# A nanobody against the DNA polymerase III chi subunit

The starting design is a nanobody of 115 residues that lays its CDR3 loop across strands and helices of its target, the chi subunit of DNA polymerase III from Marinimicrobium. Every structure and outcome here is a model's prediction, untested by experiment.

Target sequence: MNRIDFYILPSDAPEARWHFVGRLADKAARLGHRVLIAVDNAEQAQALDEHLWAQPEDSFLPHRRLGDTDAPAAAVEITDSEQCGDHRDVLINLRTAVPSHFEQFERLAEVVIQAPEVLKTTREHFSFYKSRGYPVRHQQL

Starting nanobody: QVQLQESGGGLVQAGGSLRLSCAVSGITVSDYDMYWYRQAPGKQRELVAIITDDGTINYADSAKGRFTISRDNTKNTVYLQMDNLKPEDTAVYYCNALVDFRIYWGQGTQVTVSS

The predicted pose of the binder on its target:
Amino acid sequence: MNRIDFYILPSDAPEARWHFVGRLADKAARLGHRVLIAVDNAEQAQALDEHLWAQPEDSFLPHRRLGDTDAPAAAVEITDSEQCGDHRDVLINLRTAVPSHFEQFERLAEVVIQAPEVLKTTREHFSFYKSRGYPVRHQQL
Amino acid sequence: QVQLQESGGGLVQAGGSLRLSCAVSGITVSDYDMYWYRQAPGKQRELVAIITDDGTINYADSAKGRFTISRDNTKNTVYLQMDNLKPEDTAVYYCNALVDFRIYWGQGTQVTVSS
């Protein structure tokens, strides 16, 4: 675990969060990294998947659900559980809980929007990582 | 309640200087990260300068060597000293505070640099 980043967005819209997640995942994948995006449940996974495919720029972000071997292999995968597969590079956490396996990743990203529930959750995560001495940074976008 | 009020903008000739002020109430400026952003017409808002709660300062490349962010804790005020101004610096400048991940904005102050 080399770095934990909190990206703080000025929007309160879930769609802005998903858009930034897509941009972050795309950049990491183009740099040769494998990316796991963690969400709380199947409904969120479906919504995020649909958002990433519906981008007006004709999304170039190949992705699939973690463990979907019927889909083409992709650098970016979405999970709605604590399963990580063989991912070790980049974790983007959108879950309300701290991911139980986050330490095995080189980098962890959390994305903050100005919605009260996300502010509360991400503040709790920040405090947790910082109190355990992990290298945590934040930046406003 | 957190409030930010910018002042000090105006019209200035290229090569000139302006000092922007951001008066803050509801928080102590030295406890939080404080930011200057700007937005030119038809462009995206962009970061100009940061002063963090521990006093670390960072500048966007366009501002390095010309702009200086500072704070006065007795007046609870953040400043942006802008020297050697260029027409490209024409924008609305916004003060911004990051308070436990919540973002607070001022109303902005117009800076216009004439050639």

Numbering runs sequentially along each chain and follows no antibody scheme.

The nanobody's Phe101 sits in a pocket formed by the target's strand residues Phe6, Ile8 and Val112 and helix residues Thr122, Arg123 and Phe126. Its neighbours Leu98 and Ile103 rest against target Ile8. Further along, binder Tyr35, Tyr37 and Asn96 surround target Gln140, and binder Asp33 hydrogen-bonds to target His138. Each candidate is made from, and compared with, the best design so far, called the template.

## CDR3 beside Gln114

The first candidate changes tyrosine 35 to threonine, aspartate 100 to tyrosine and isoleucine 103 to glutamate. Computed binding goes down sharply, and the model cannot place the nanobody reliably. In the template, Ile103 lies against the target's Ile8, Pro10, Gln114 and Gln140. Covering a carboxylate with that partly nonpolar surface is probably costly, though the other mutations may contribute.

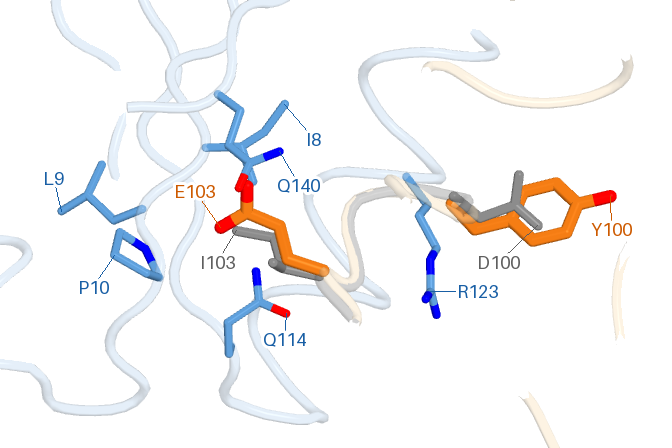
Isoleucine 103 to glutamate and aspartate 100 to tyrosine, overlaid on the template's pose near target Ile8, Pro10, Gln114 and Arg123, with old side chains gray, new ones orange and target residues blue. Here and below, any dashes link polar atoms that lie close in one sampled model; the description keeps to bonds found in a majority of the models.

Next, arginine 102 goes to glutamate and isoleucine 103 to arginine. This is a much poorer predicted binder, again without a dependable pose. Arg102 only grazes the target's Gln114, Leu119 and Arg123, so the more closely packed position 103 is the likelier culprit. It may tolerate neither charge.

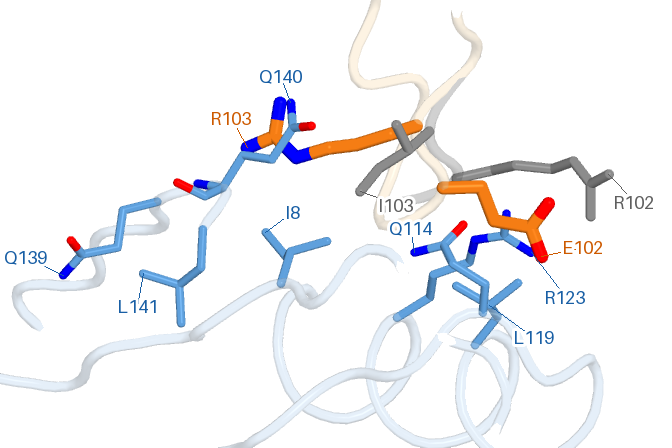
Isoleucine 103 to arginine and arginine 102 to glutamate, overlaid on the template's pose near target Ile8, Gln114, Leu119 and Arg123.

## The strand surface at Ile8

Tyrosine 35 to lysine is paired with leucine 98 to isoleucine. Computed binding falls steeply, leaving the placement uncertain. Lysine puts a charge where the CDR1 ring lay against target Gln140. Isoleucine stays hydrophobic but branches nearer the backbone, which could spoil the fit against target Ile8.

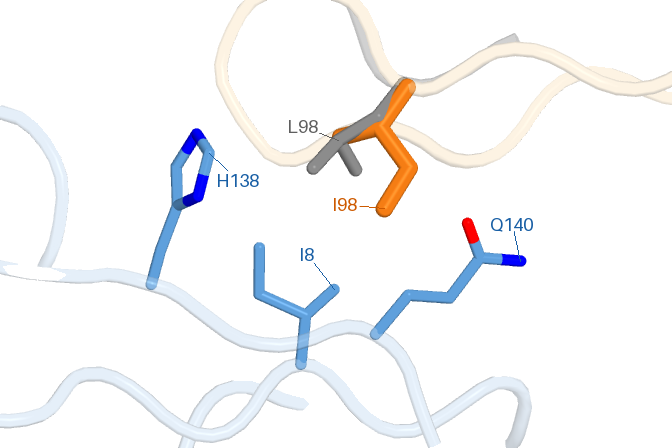
Leucine 98 to isoleucine, with target Ile8, His138 and Gln140.

The same positions change again, tyrosine 35 to glutamate and leucine 98 to serine. Predicted binding is far weaker, and no convincing complex emerges. Serine is probably too small and polar to cover target Ile8, while glutamate brings another charge beside Gln140.

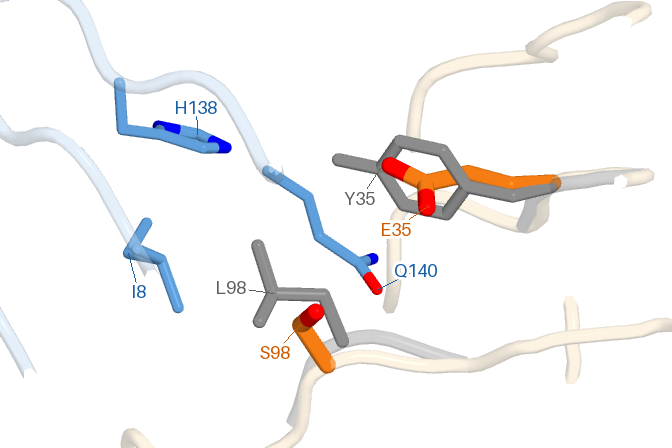
Leucine 98 to serine and tyrosine 35 to glutamate, overlaid on the template's pose beside target Ile8, His138 and Gln140.

Another candidate takes aspartate 54 to serine and leucine 98 to phenylalanine. It is a far poorer predicted binder, with no settled orientation. Asp54, in CDR2, has no consistent contact with the target, so suspicion falls on the ring at 98, which may be too bulky for the space beside target Ile8.

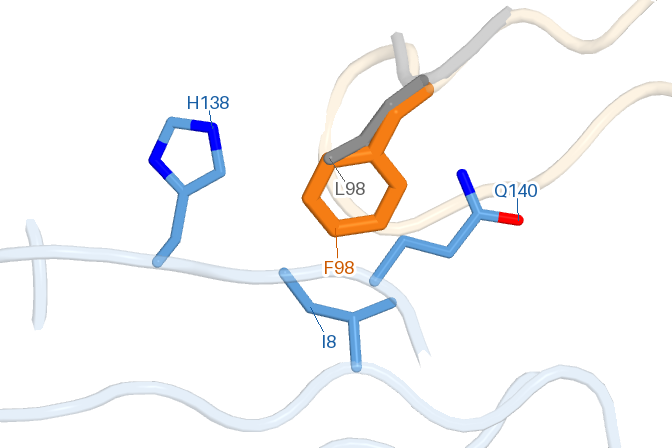
Leucine 98 to phenylalanine, overlaid on the template's pose beside target Ile8, His138 and Gln140.

## Around the Arg123 helix

Asparagine 96 becomes glutamine and aspartate 100 becomes tyrosine. Computed binding goes down. Gln96 still hydrogen-bonds to target Gln140, and binder Tyr37 now does too. Tyr100 keeps the backbone hydrogen bond to target Arg123 and adds packing against it. Nothing in these contacts accounts for the decline.

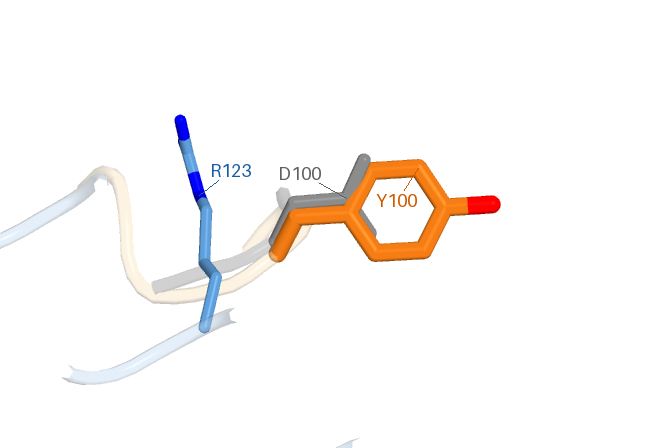
Aspartate 100 to tyrosine, beside target Arg123.

The following candidate changes aspartate 100 to arginine and arginine 102 to lysine. Computed binding goes up, and this becomes the template. Lys102 brushes the same target residues as the arginine did. Arg100 retains the backbone bond to target Arg123 but sets a positive charge close to it, which would ordinarily repel. The contacts leave the gain unexplained.

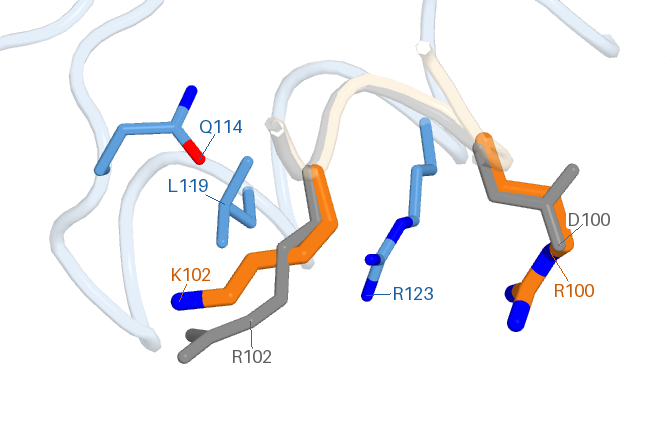
Arginine 102 to lysine and aspartate 100 to arginine, with target Gln114, Leu119 and Arg123.

Arginine 100 then goes to threonine and isoleucine 103 to phenylalanine. The result is a much poorer predicted binder that the model cannot position with confidence. A rigid ring may not fit against target Ile8 and Pro10, and the branched threonine could disturb the backbone that bonds to Arg123.

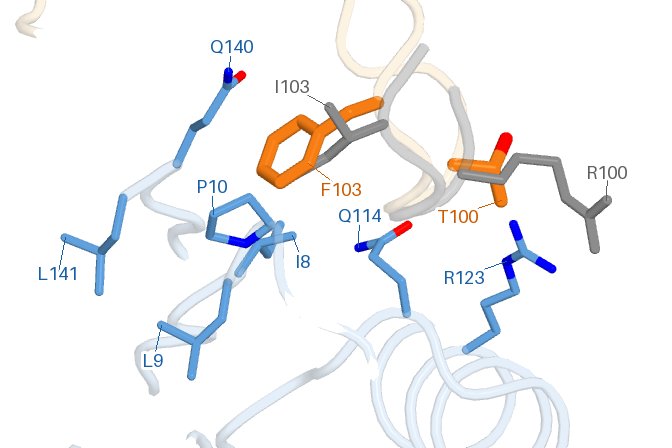
Isoleucine 103 to phenylalanine and arginine 100 to threonine, with target Ile8, Pro10, Gln114 and Arg123.

## From His138 to the Phe126 pocket

Aspartate 33 to serine, asparagine 96 to aspartate and leucine 98 to phenylalanine come together. Computed binding drops a long way, and the pose is unresolved. The first two mutations alter the hydrogen-bond partners of target His138 and Gln140. The third repeats the ring beside target Ile8, a plausible common cause for both candidates that carry it.

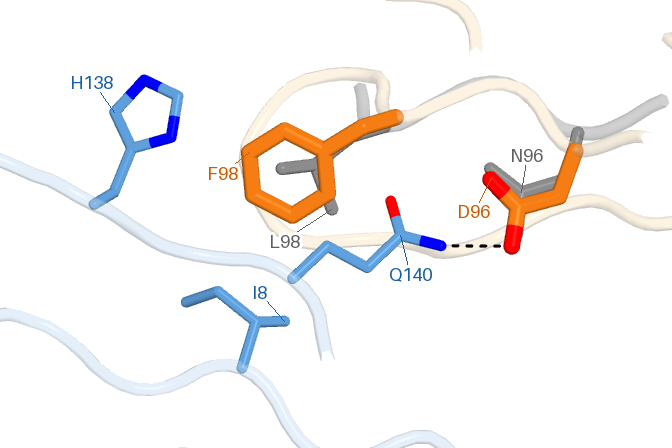
Leucine 98 to phenylalanine and asparagine 96 to aspartate, with target Ile8, His138 and Gln140.

Within CDR3, valine 99 goes to isoleucine and phenylalanine 101 to isoleucine. Predicted binding weakens greatly. Yet Ile101 reaches the same pocket residues and keeps the backbone bond to target Gln114, Ile99 still only skims Arg123, and binder Lys102 gains packing on target Leu119. The contacts offer no explanation, although branching near the backbone at 101 might strain the loop.

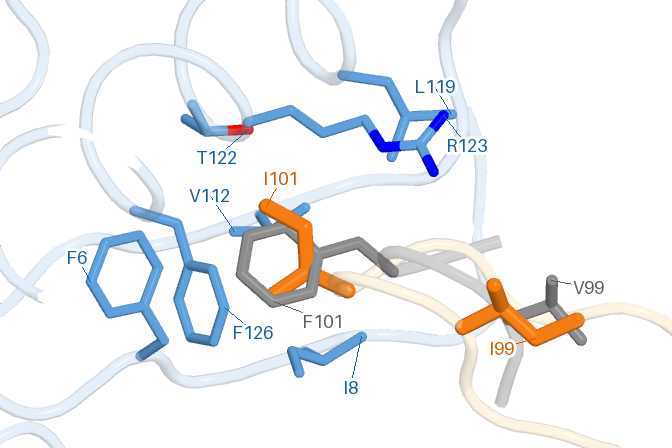
Phenylalanine 101 to isoleucine and valine 99 to isoleucine, with target Phe6, Ile8, Val112, Thr122, Arg123 and Phe126.

The next candidate combines tyrosine 35 to asparagine, asparagine 96 to isoleucine and phenylalanine 101 to methionine. It is a poorer predicted binder. Asn35 hydrogen-bonds to target Gln140 and binder Asp33 gains packing on His138. However, Ile96 cannot make the old side-chain bond to Gln140, binder Tyr37 stops packing there, and Met101 misses target Thr122. These losses seem to outweigh the gains.

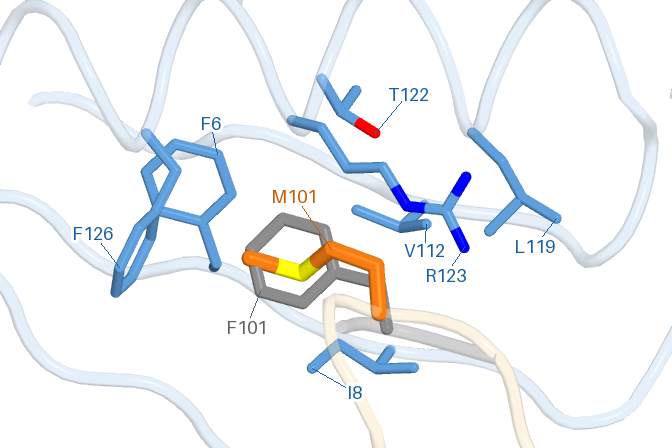
Phenylalanine 101 to methionine, among target Phe6, Ile8, Val112, Thr122, Arg123 and Phe126.

## Gln140 and the adjoining surface

In CDR1, aspartate 33 becomes asparagine and tyrosine 35 becomes aspartate. Computed binding goes down. Asn33 loses the hydrogen bond to target His138, Asp35 hardly reaches Gln140, and binder Tyr37 also gives up its packing on that glutamine. With nothing to replace those contacts, this edge of the interface probably loosens.

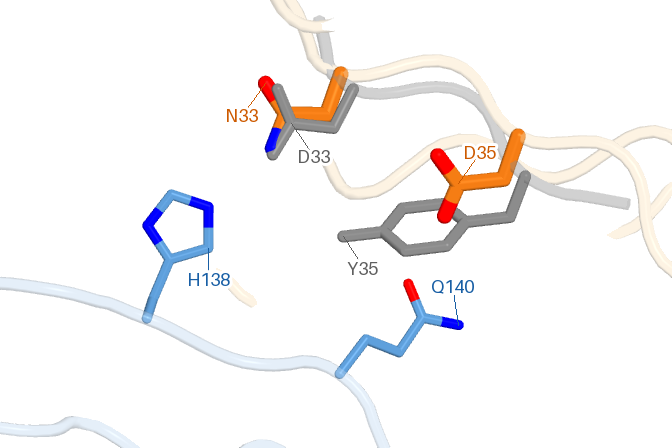
Tyrosine 35 to aspartate and aspartate 33 to asparagine, with target His138 and Gln140.

Tyrosine 35 to serine is combined with phenylalanine 101 to leucine and isoleucine 103 to leucine. This is a better predicted binder and takes over as the template. Both leucines preserve their predecessors' packing and backbone bonds to target Gln114. Ser35 and Tyr37 now hydrogen-bond to target Gln140, binder Ile50 packs against it, and Asp33 adds packing on His138.

A small, neutral hydrogen-bonding partner may let the nanobody close around Gln140. Still, threonine and asparagine at 35 appeared in weaker predicted binders, so the serine cannot be credited apart from the leucines.

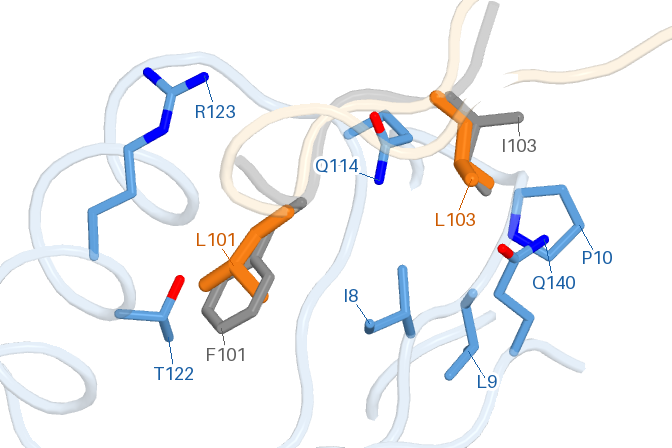
Phenylalanine 101 to leucine and isoleucine 103 to leucine, with target Ile8, Pro10, Gln114, Thr122 and Arg123.

Aspartate 53 then goes to asparagine and leucine 103 to methionine. Computed binding goes up, making this the template. Met103 keeps the leucine's contacts and also reaches target Leu9, while binder Asp33 loses its packing on His138. CDR2 position 53 makes no lasting contact before or after, so methionine's longer, flexible chain is the likelier source of the gain.

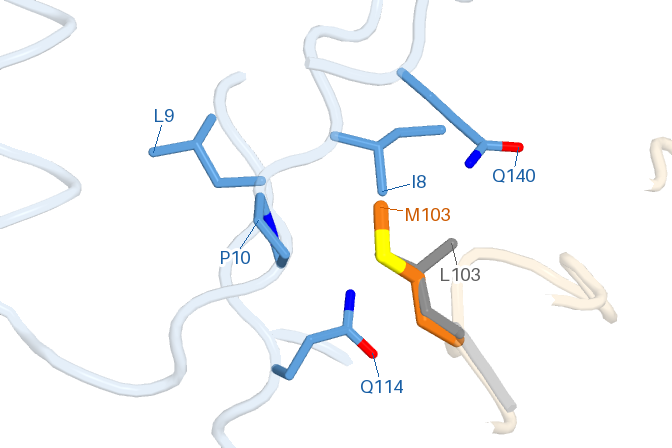
Leucine 103 to methionine, with target Ile8, Leu9, Pro10, Gln114 and Gln140.

A further candidate changes leucine 98 to arginine, arginine 100 to aspartate and methionine 103 to glutamate. Computed binding falls heavily, and no trustworthy pose remains. Aspartate at 100 was compatible with the starting pose, so the probable cause is charging the side chains at 98 and 103, which both cover target Ile8.

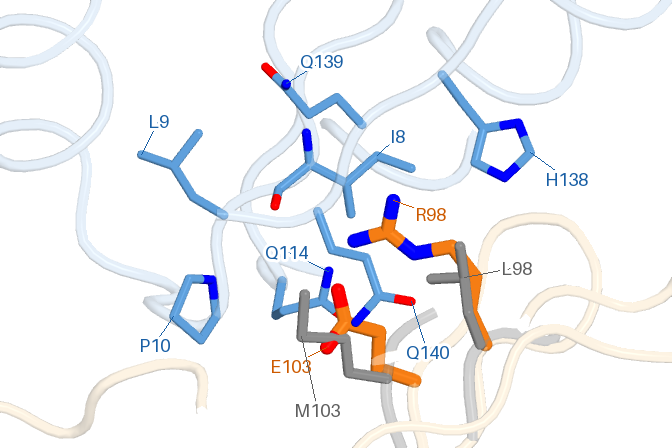
Methionine 103 to glutamate and leucine 98 to arginine, overlaid on the template's pose near target Ile8, Pro10, Gln114 and Gln140.

## The whole interface

The best design is the template that introduced Asn53 and Met103, and it also carries Ser35, Arg100, Leu101 and Lys102. It is a far better predicted binder than the start, with a confidently modelled interface. Its framework contributes too: Tyr37 packs against target Leu141 and hydrogen-bonds to its backbone, and Trp105 rests on target Pro10.

Final nanobody: QVQLQESGGGLVQAGGSLRLSCAVSGITVSDYDMSWYRQAPGKQRELVAIITNDGTINYADSAKGRFTISRDNTKNTVYLQMDNLKPEDTAVYYCNALVRLKMYWGQGTQVTVSS

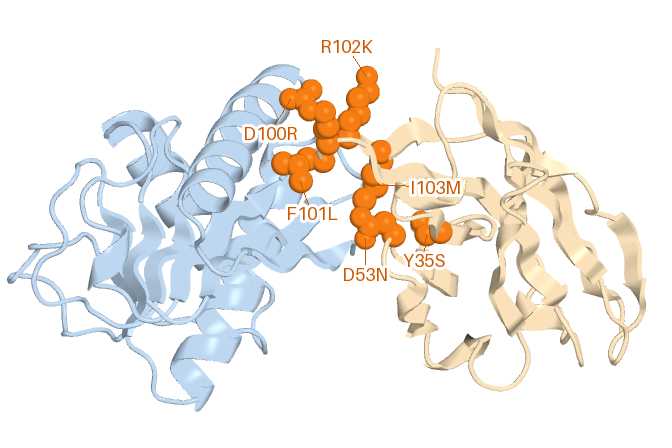
The final complex, with the target pale blue, the nanobody pale orange and side chains that differ from the start as orange spheres.

Since the mutations always came in groups, preferences at single positions remain inferences. The predictions favor a hydrophobic CDR3 core over target Ile8: leucine at 98, leucine or phenylalanine in the pocket at 101, and an aliphatic chain at 103, where the best design has methionine. They favor keeping the backbone bonds from binder 101 and 103 to target Gln114 and from 100 to Arg123, with arginine at 100 and lysine at 102 accommodated alongside.

At the polar edge, they favor binder Asp33 facing target His138, and neutral hydrogen-bonding side chains around target Gln140, namely Ser35, Tyr37 and Asn96. They argue against charge at binder positions 35, 98 and 103, aromatic rings at 98 and 103, and, more tentatively, isoleucine at 98 or 101.